# Nanobody mutations against copper-exporting P-type ATPase A

The target is copper-exporting P-type ATPase A from Bacteroidota, possibly a single domain of it.

Target sequence: MKIKYLISIITLLTLSCTLQAQQSEIQDKKNKSETIIIQTNGHCETCKNKIENELAFEKGIKDVVYDLSTSKVKVVYNPKKTNPDQIRRFIAKLGYDADDIKANNNHQTECKKNK

Starting nanobody, numbered sequentially rather than by an antibody scheme: EVQLLESGGGLVQAGDSLRLSCAASGRTYSILAMGWFRQAPGKEREFVAAIDSFNDKLYYADSVKGRFTISRDNAKNTVYLQMNSLKPEDTAIYYCAAAVATVEVDPLNENDYNYWGQGTQVTVSS

Backbone model:
Amino acid sequence: MKIKYLISIITLLTLSCTLQAQQSEIQDKKNKSETIIIQTNGHCETCKNKIENELAFEKGIKDVVYDLSTSKVKVVYNPKKTNPDQIRRFIAKLGYDADDIKANNNHQTECKKNK
Amino acid sequence: EVQLLESGGGLVQAGDSLRLSCAASGRTYSILAMGWFRQAPGKEREFVAAIDSFNDKLYYADSVKGRFTISRDNAKNTVYLQMNSLKPEDTAIYYCAAAVATVEVDPLNENDYNYWGQGTQVTVSS
Repeated sequence: MKIKYLISIITLLTLSCTLQAQQSEIQDKKNKSETIIIQTNGHCETCKNKIENELAFEKGIKDVVYDLSTSKVKVVYNPKKTNPDQIRRFIAKLGYDADDIKANNNHQTECKKNK
Repeated sequence: EVQLLESGGGLVQAGDSLRLSCAASGRTYSILAMGWFRQAPGKEREFVAAIDSFNDKLYYADSVKGRFTISRDNAKNTVYLQMNSLKPEDTAIYYCAAAVATVEVDPLNENDYNYWGQGTQVTVSS
């Protein structure tokens, strides 16, 4: 293989490795995530849907999963855009207790006791 | 930010039962999983049992299935390990561990746990 082809192959290989490393670093910064579990007092499917649907559109929220059996919500978020206290306060504005933060209003009208 | 306090260890005879407790304090709302690990003399630390803090799913090592039960009291932020039918090979230091503020947790992988108790000795004589 002539020196010109060898240099060209080495340059292409090093550029590809540099781009992959740089893309990985950028992806890590963009995808920085933390997870928190918040205890709520919602007990019905309506509560699950409201919390999941409303919280999912808040700044910095990447994923929301609500577990009906424990009344907990698992939230994946970007800590540079939001924080646990902001997430809890938003849930409280929706009408649900969020850990030690009490609801701003009562969600009972949305979630009738099922007997 | 999370503190773990184990209790309940001791010396027992083979076939006896023992209940370990692990009380969590601090930022307990950030705990994604809690687990028990053990280390016998001259051996590497090994997984025993864990509970997922979100959905309460339980995990057990094959060596303890059917004999040990992990449970949680959410009001007290406390996890228990009920150990029945104890054998001399269960002799170890038992560690409570918590996984906090990670994206996803493999409850079986000790490297995903970033808070650890000091350990409590369980000795099972024949």

All structures and outcomes here are computed predictions, with no measured affinities behind them.

## S53D

Q: In CDR2, binder S53 makes a backbone hydrogen bond to target K72. What does S53D do?

A: The mutant ranks lower, so the starting design remains the running best. D53 keeps the hydrogen bond but forms no salt bridge with the lysine. The larger, charged side chain may be hard to accommodate without a partner.

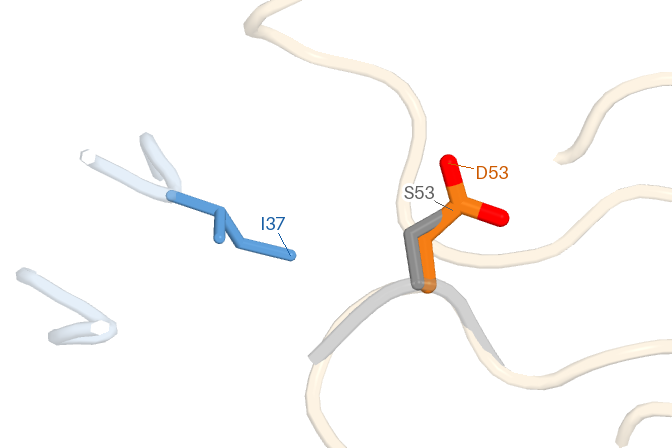
S53D near target I37, with the old side chain gray, the new one orange and target residues blue. Dashes in these pictures mark polar contacts in a single prediction; the text counts only contacts that most of the models share.

## F54Q and V103I

Q: Binder F54, in CDR2, nestles against target I37, V65, Y66, D67, K72, V73 and K74, with a backbone hydrogen bond to T70. Binder V103, in CDR3, touches target S33 and makes a backbone hydrogen bond to T35. How do F54Q and V103I fare together?

A: The calculation strongly disfavors the pair and finds no reliable pose. Losing the ring's broad contact is a plausible cause, though the two mutations cannot be separated here.

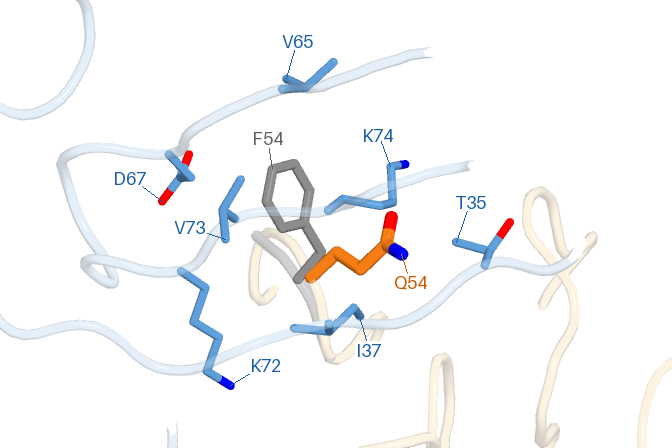
F54Q overlaid on the earlier pose, with target T35, I37, V65, D67 and K72–K74.

## L32Y

Q: Binder L32, in CDR1, rests against target T35 and I37. What happens with L32Y?

A: Affinity is expected to fall sharply. The mutant cannot be placed with confidence, perhaps because a rigid phenol ring fits poorly where the branched leucine sits.

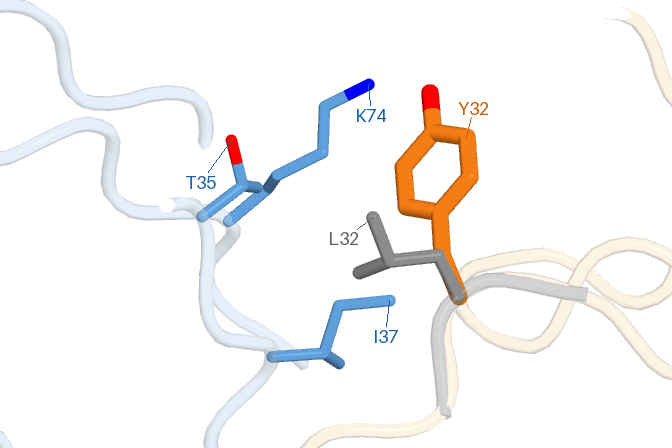
L32Y overlaid on the earlier pose, with target T35, I37 and K74.

## V103F

Q: Binder V103 touches target S33 and has a backbone hydrogen bond to T35. What is the effect of V103F?

A: This mutation is predicted to be beneficial and joins the running best. F103 gives up both of valine's interactions and only grazes target K74, so its contacts do not explain the gain.

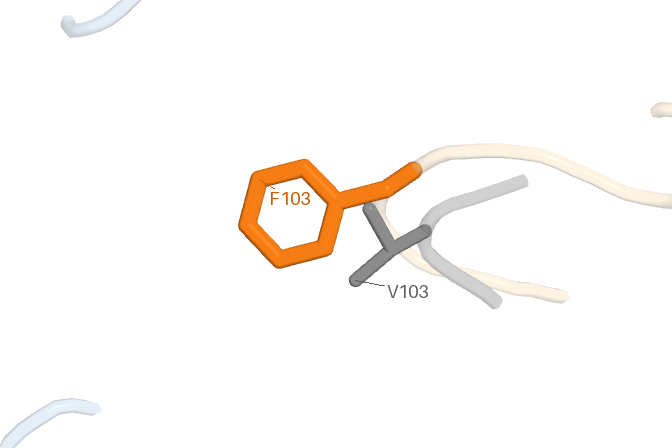
V103F, with the old binder overlaid on the new pose and no target residue close enough to draw.

## L32A

Q: In the running best, binder L32 leans on target I37. How does L32A compare?

A: It ranks far lower, with no dependable pose. Alanine is probably too short to reach I37. Since tyrosine also fares badly, the position seems to need a particular size and shape.

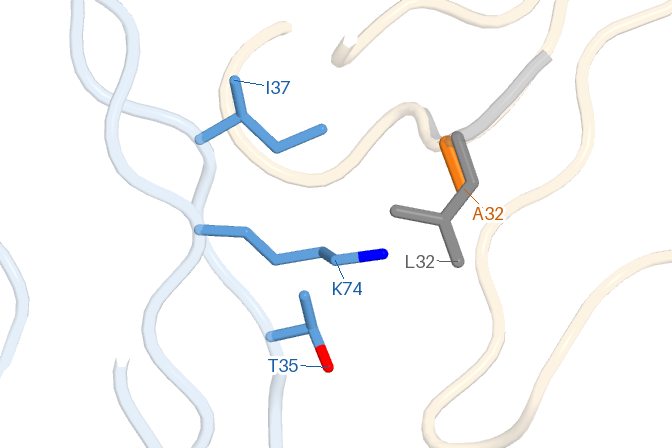
L32A with target T35, I37 and K74.

## F54W and F103Q

Q: Binder F54 covers the target patch of I37, V65–D67 and K72–K74, while binder F103 just brushes K74. What follows from F54W with F103Q?

A: The combination is predicted to be strongly deleterious. W54 retains most of the patch but loses target Y66 and the hydrogen bond to T70. Q103 lightly touches target S33, T35 and V76.

Elsewhere, binder L32 regains target T35, binder D56 leaves target T70, and binder R72 no longer sits near the like-charged target K72. The bigger ring may displace CDR2, but removing F103 could also contribute.

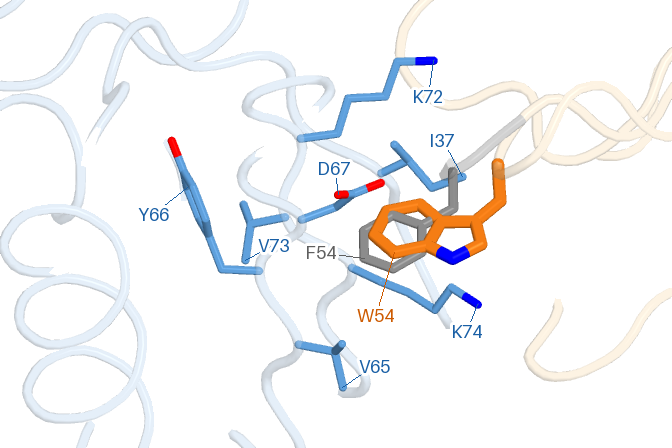
F54W with target I37, V65–D67 and K72–K74.

## F54Y

Q: Binder F54 lies against target I37, V65 and their neighbors. F54Y adds a single hydroxyl to its ring. How does that rank?

A: Far below the running best, and the pose becomes uncertain. The site may have neither room nor a hydrogen-bond partner for the hydroxyl. An aromatic ring alone does not appear sufficient.

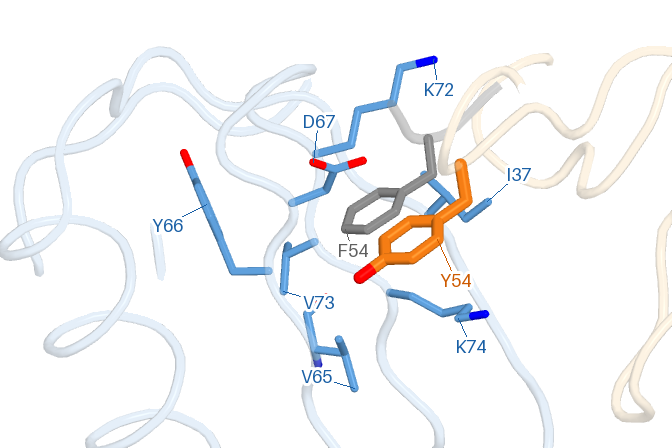
F54Y with target I37, V65–D67 and K72–K74.

## Y29E

Q: Binder Y29, in CDR1, contacts target I36 and P84, and its main chain hydrogen-bonds to that of I37. What does Y29E change?

A: It is expected to enhance affinity and is carried forward with V103F. E29 loses P84 but keeps I36 and the main-chain bond. A backbone hydrogen bond to target T35 also passes from binder T102 to A101.

The ring appears dispensable. A negative charge may suit the surroundings of target R88, although this model shows no salt bridge between them.

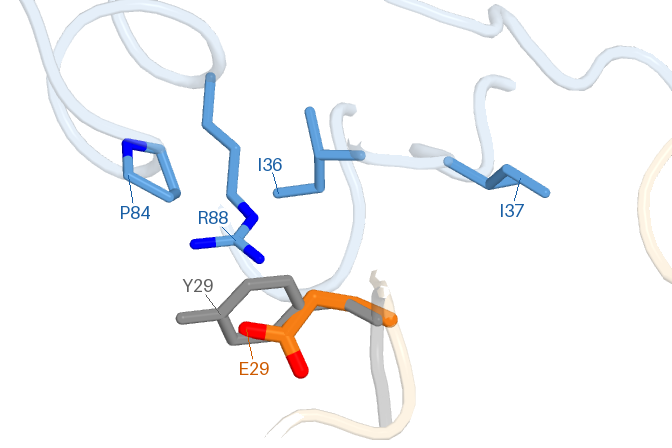
Y29E with target I36, I37, P84 and R88.

## S53G and F54L

Q: Binder S53 has a backbone hydrogen bond to target K72, and F54 spans the adjoining patch. How does the calculation treat S53G with F54L?

A: The mutant ranks much lower. G53 keeps its bond, and L54 keeps target D67, K72–K74 and the bond to T70, but no longer reaches I37, V65 or Y66.

Binder E29 gains a salt bridge with target R88, while binder S30 loses its bond to T35 and binder T102 leaves E34. Reduced coverage of the patch is a likely cost, though glycine's flexibility may matter too.

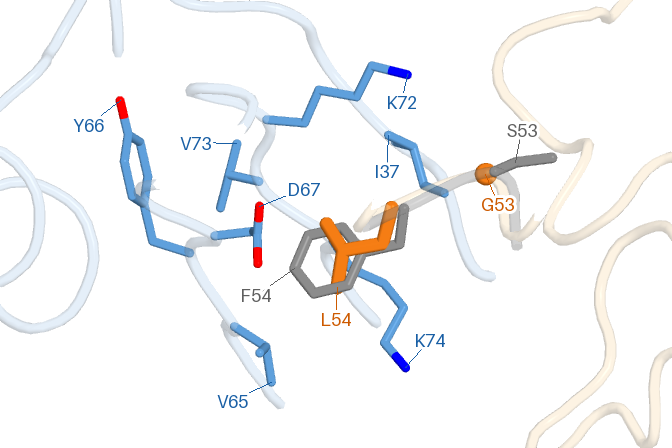
S53G and F54L with target I37, V65–D67 and K72–K74.

## D56Y

Q: Binder D56, in CDR2, touches target T70 and forms a salt bridge with K72. What comes of D56Y?

A: A large reduction in affinity is predicted. Y56 contacts both residues and hydrogen-bonds to K72, but the salt bridge is gone. A neutral, bulky ring seems a poor substitute for the carboxylate facing this lysine.

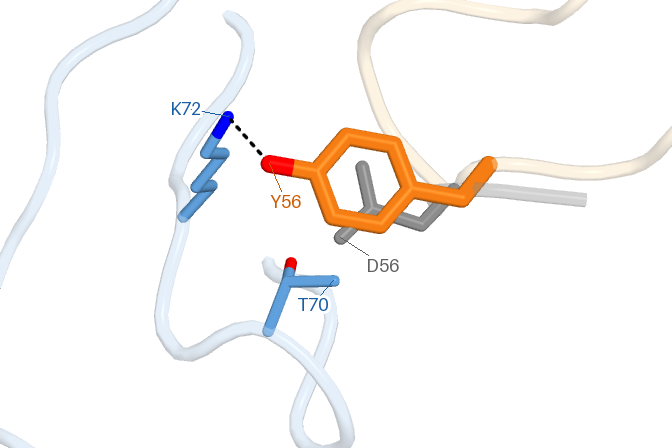
D56Y with target T70 and K72.

## F54L

Q: Binder F54 reaches from target I37 and V65 across to K74. How does F54L fare with S53 left in place?

A: It is heavily disfavored by the calculation, which settles on no convincing pose. This mutation therefore does major damage without S53G. Leucine is hydrophobic, but probably cannot match the breadth of a flat phenyl ring.

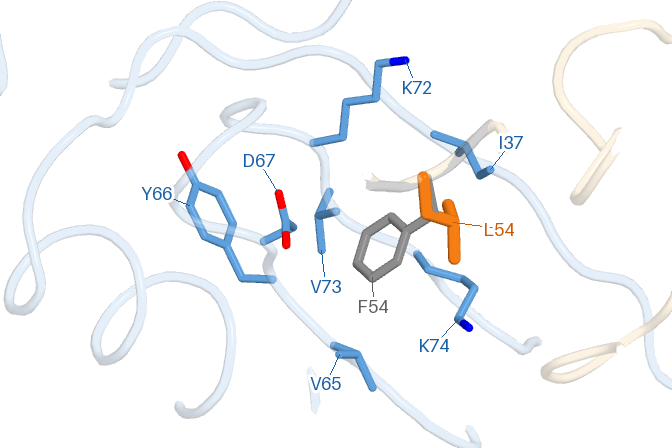
F54L overlaid on the earlier pose, with target I37, V65–D67 and K72–K74.

## S53W

Q: Binder S53 engages target K72 through a backbone hydrogen bond. What is predicted for S53W?

A: The mutation is predicted to be highly deleterious, and no trustworthy pose emerges. Together with the milder setback from aspartate, this suggests there is little room for a larger side chain beside binder F54.

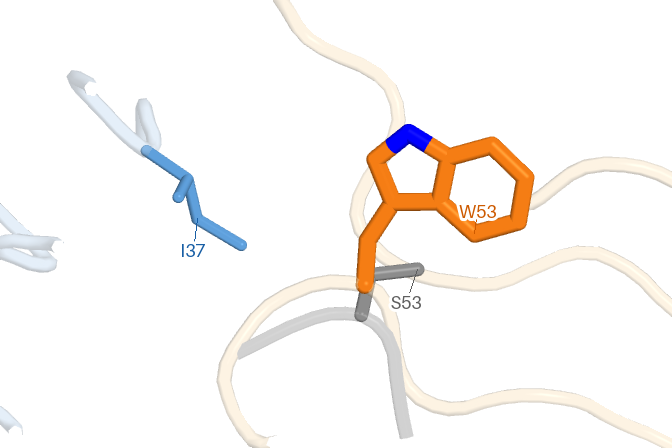
S53W near target I37.

## D56G

Q: Binder D56 sits against target T70 and pairs with the charge of K72. What does D56G do?

A: The mutant ranks lower. G56 has no salt bridge and only faint contact with T70. Both replacements at this position remove the charge and lose ground, which points to the ion pair. Tyrosine's greater penalty may come from its bulk.

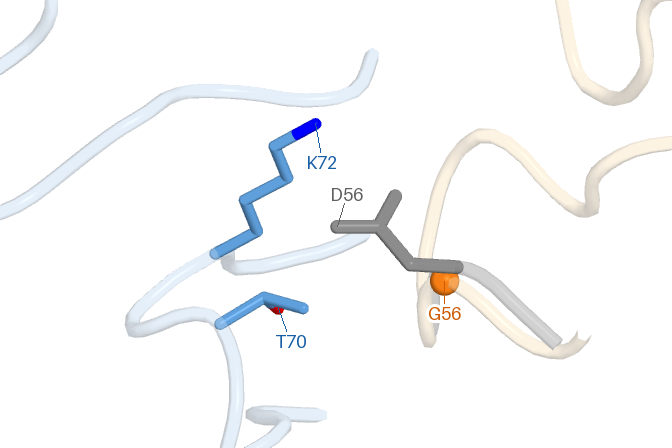
D56G with target T70 and K72.

## S30T and F54H

Q: Binder S30, in CDR1, hydrogen-bonds to the backbone of target T35, and binder F54 occupies the patch around I37 and V65. How do S30T and F54H perform?

A: Together they are expected to reduce affinity greatly, and the pose is unresolved. Histidine's smaller, more polar ring is the likelier cause, given the other mutants at position 54, but S30T is not tested alone.

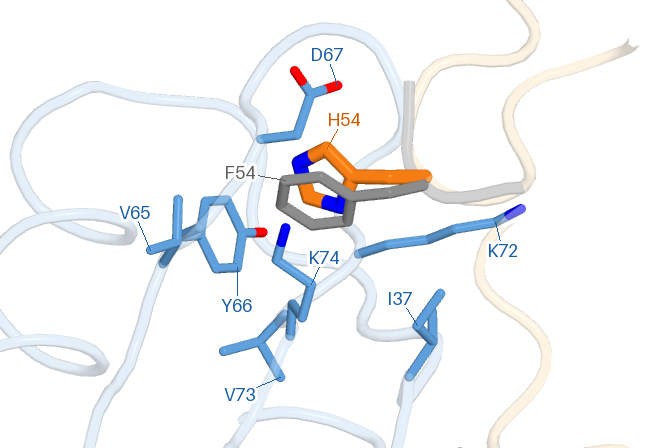
F54H overlaid on the earlier pose, with target I37, V65–D67 and K72–K74.

## S30Q and T102I

Q: Binder S30 bonds to the backbone of target T35, while binder T102, in CDR3, touches target S33 and E34. What results from S30Q with T102I?

A: The calculation favors the pair, and both mutations enter the running best. Q30 hydrogen-bonds to target E34 in place of T35. I102 keeps S33, loses E34 and makes a backbone hydrogen bond to T35, as binder A101 gives up its own.

Glutamine's reach may suit the E34 carboxylate, and isoleucine may seat CDR3 better against the strand. Neither mutation can be credited individually.

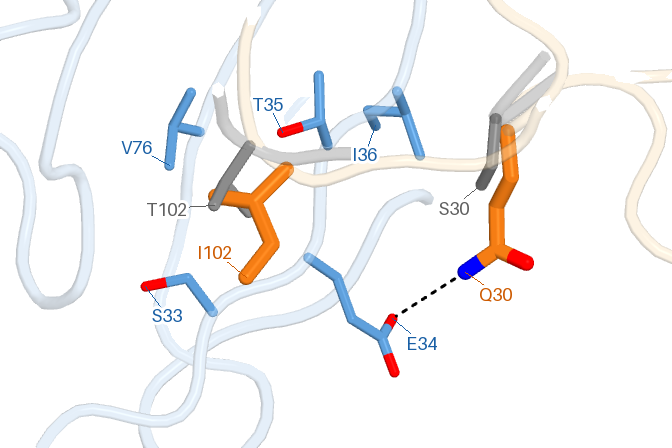
S30Q and T102I with target S33–I36 and V76.

## F103P

Q: Binder F103 now has no consistent contact with the target. What is the effect of F103P?

A: The mutant ranks far lower. P103 touches target K30 and S33 and makes a backbone hydrogen bond to T35, which also gains contacts from binder L32 and A101. However, binder R27 loses its salt bridge with target E34 and its hydrogen bond to Y77, and binder D56 leaves target T70.

Proline may reshape CDR3 and shift the whole nanobody. New local contacts can come at a greater cost elsewhere.

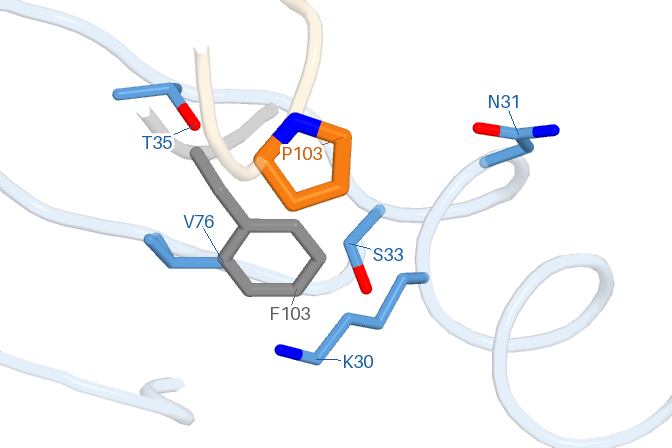
F103P with target K30, N31, S33, T35 and V76.

## L32F

Q: Binder L32 makes a hydrophobic contact with target I37. How does L32F compare?

A: It is strongly disfavored by the calculation and lacks a reliable pose. Phenylalanine fares badly just as tyrosine does, so the hydroxyl is unlikely to be the main problem. With alanine also disfavored, leucine's intermediate size seems to fit best.

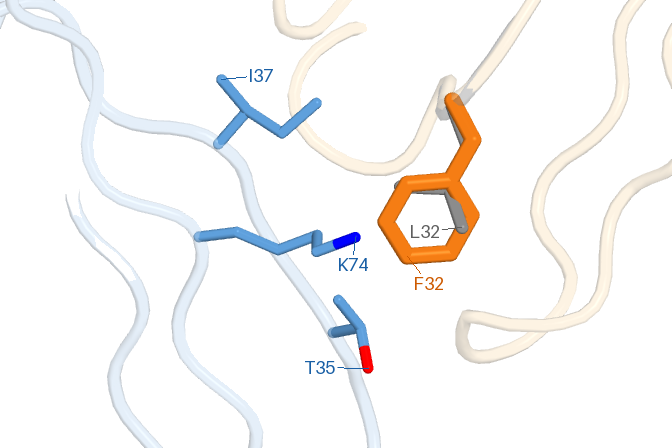
L32F overlaid on the earlier pose, with target T35, I37 and K74.

## The overall best design

The best design carries Y29E, S30Q, T102I and V103F. It ranks far higher than the start, and its interface is predicted with confidence.

Final sequence: EVQLLESGGGLVQAGDSLRLSCAASGRTEQILAMGWFRQAPGKEREFVAAIDSFNDKLYYADSVKGRFTISRDNAKNTVYLQMNSLKPEDTAIYYCAAAVAIFEVDPLNENDYNYWGQGTQVTVSS

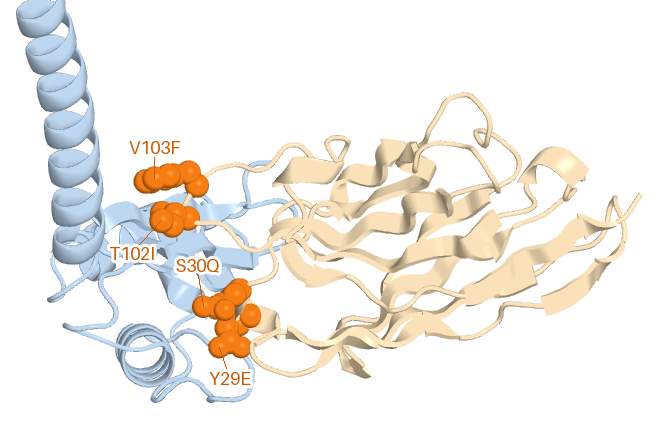
The final complex, with the target pale blue, the binder pale orange and the mutated side chains as orange spheres.

## What this target wants from a binder

The predictions favor a CDR2 anchored by phenylalanine at binder position 54, covering target I37, V65–D67 and K72–K74. Beside it, they favor a small serine at 53 and an aspartate at 56 to pair with target K72.

Along the target's S33–I37 stretch, they favor leucine at binder position 32 against I37, glutamate at 29 with its main chain bonded to I37, and Q30 together with I102. Phenylalanine is preferred at 103, for reasons its contacts leave unclear. The final model also has salt bridges from binder R27 to target E34 and from binder E104 to target K74, though neither binder residue is tested by mutation.

The predictions argue against replacing F54 even with close relatives, shrinking L32 or making it aromatic, enlarging S53, removing the charge at 56, and placing proline at 103.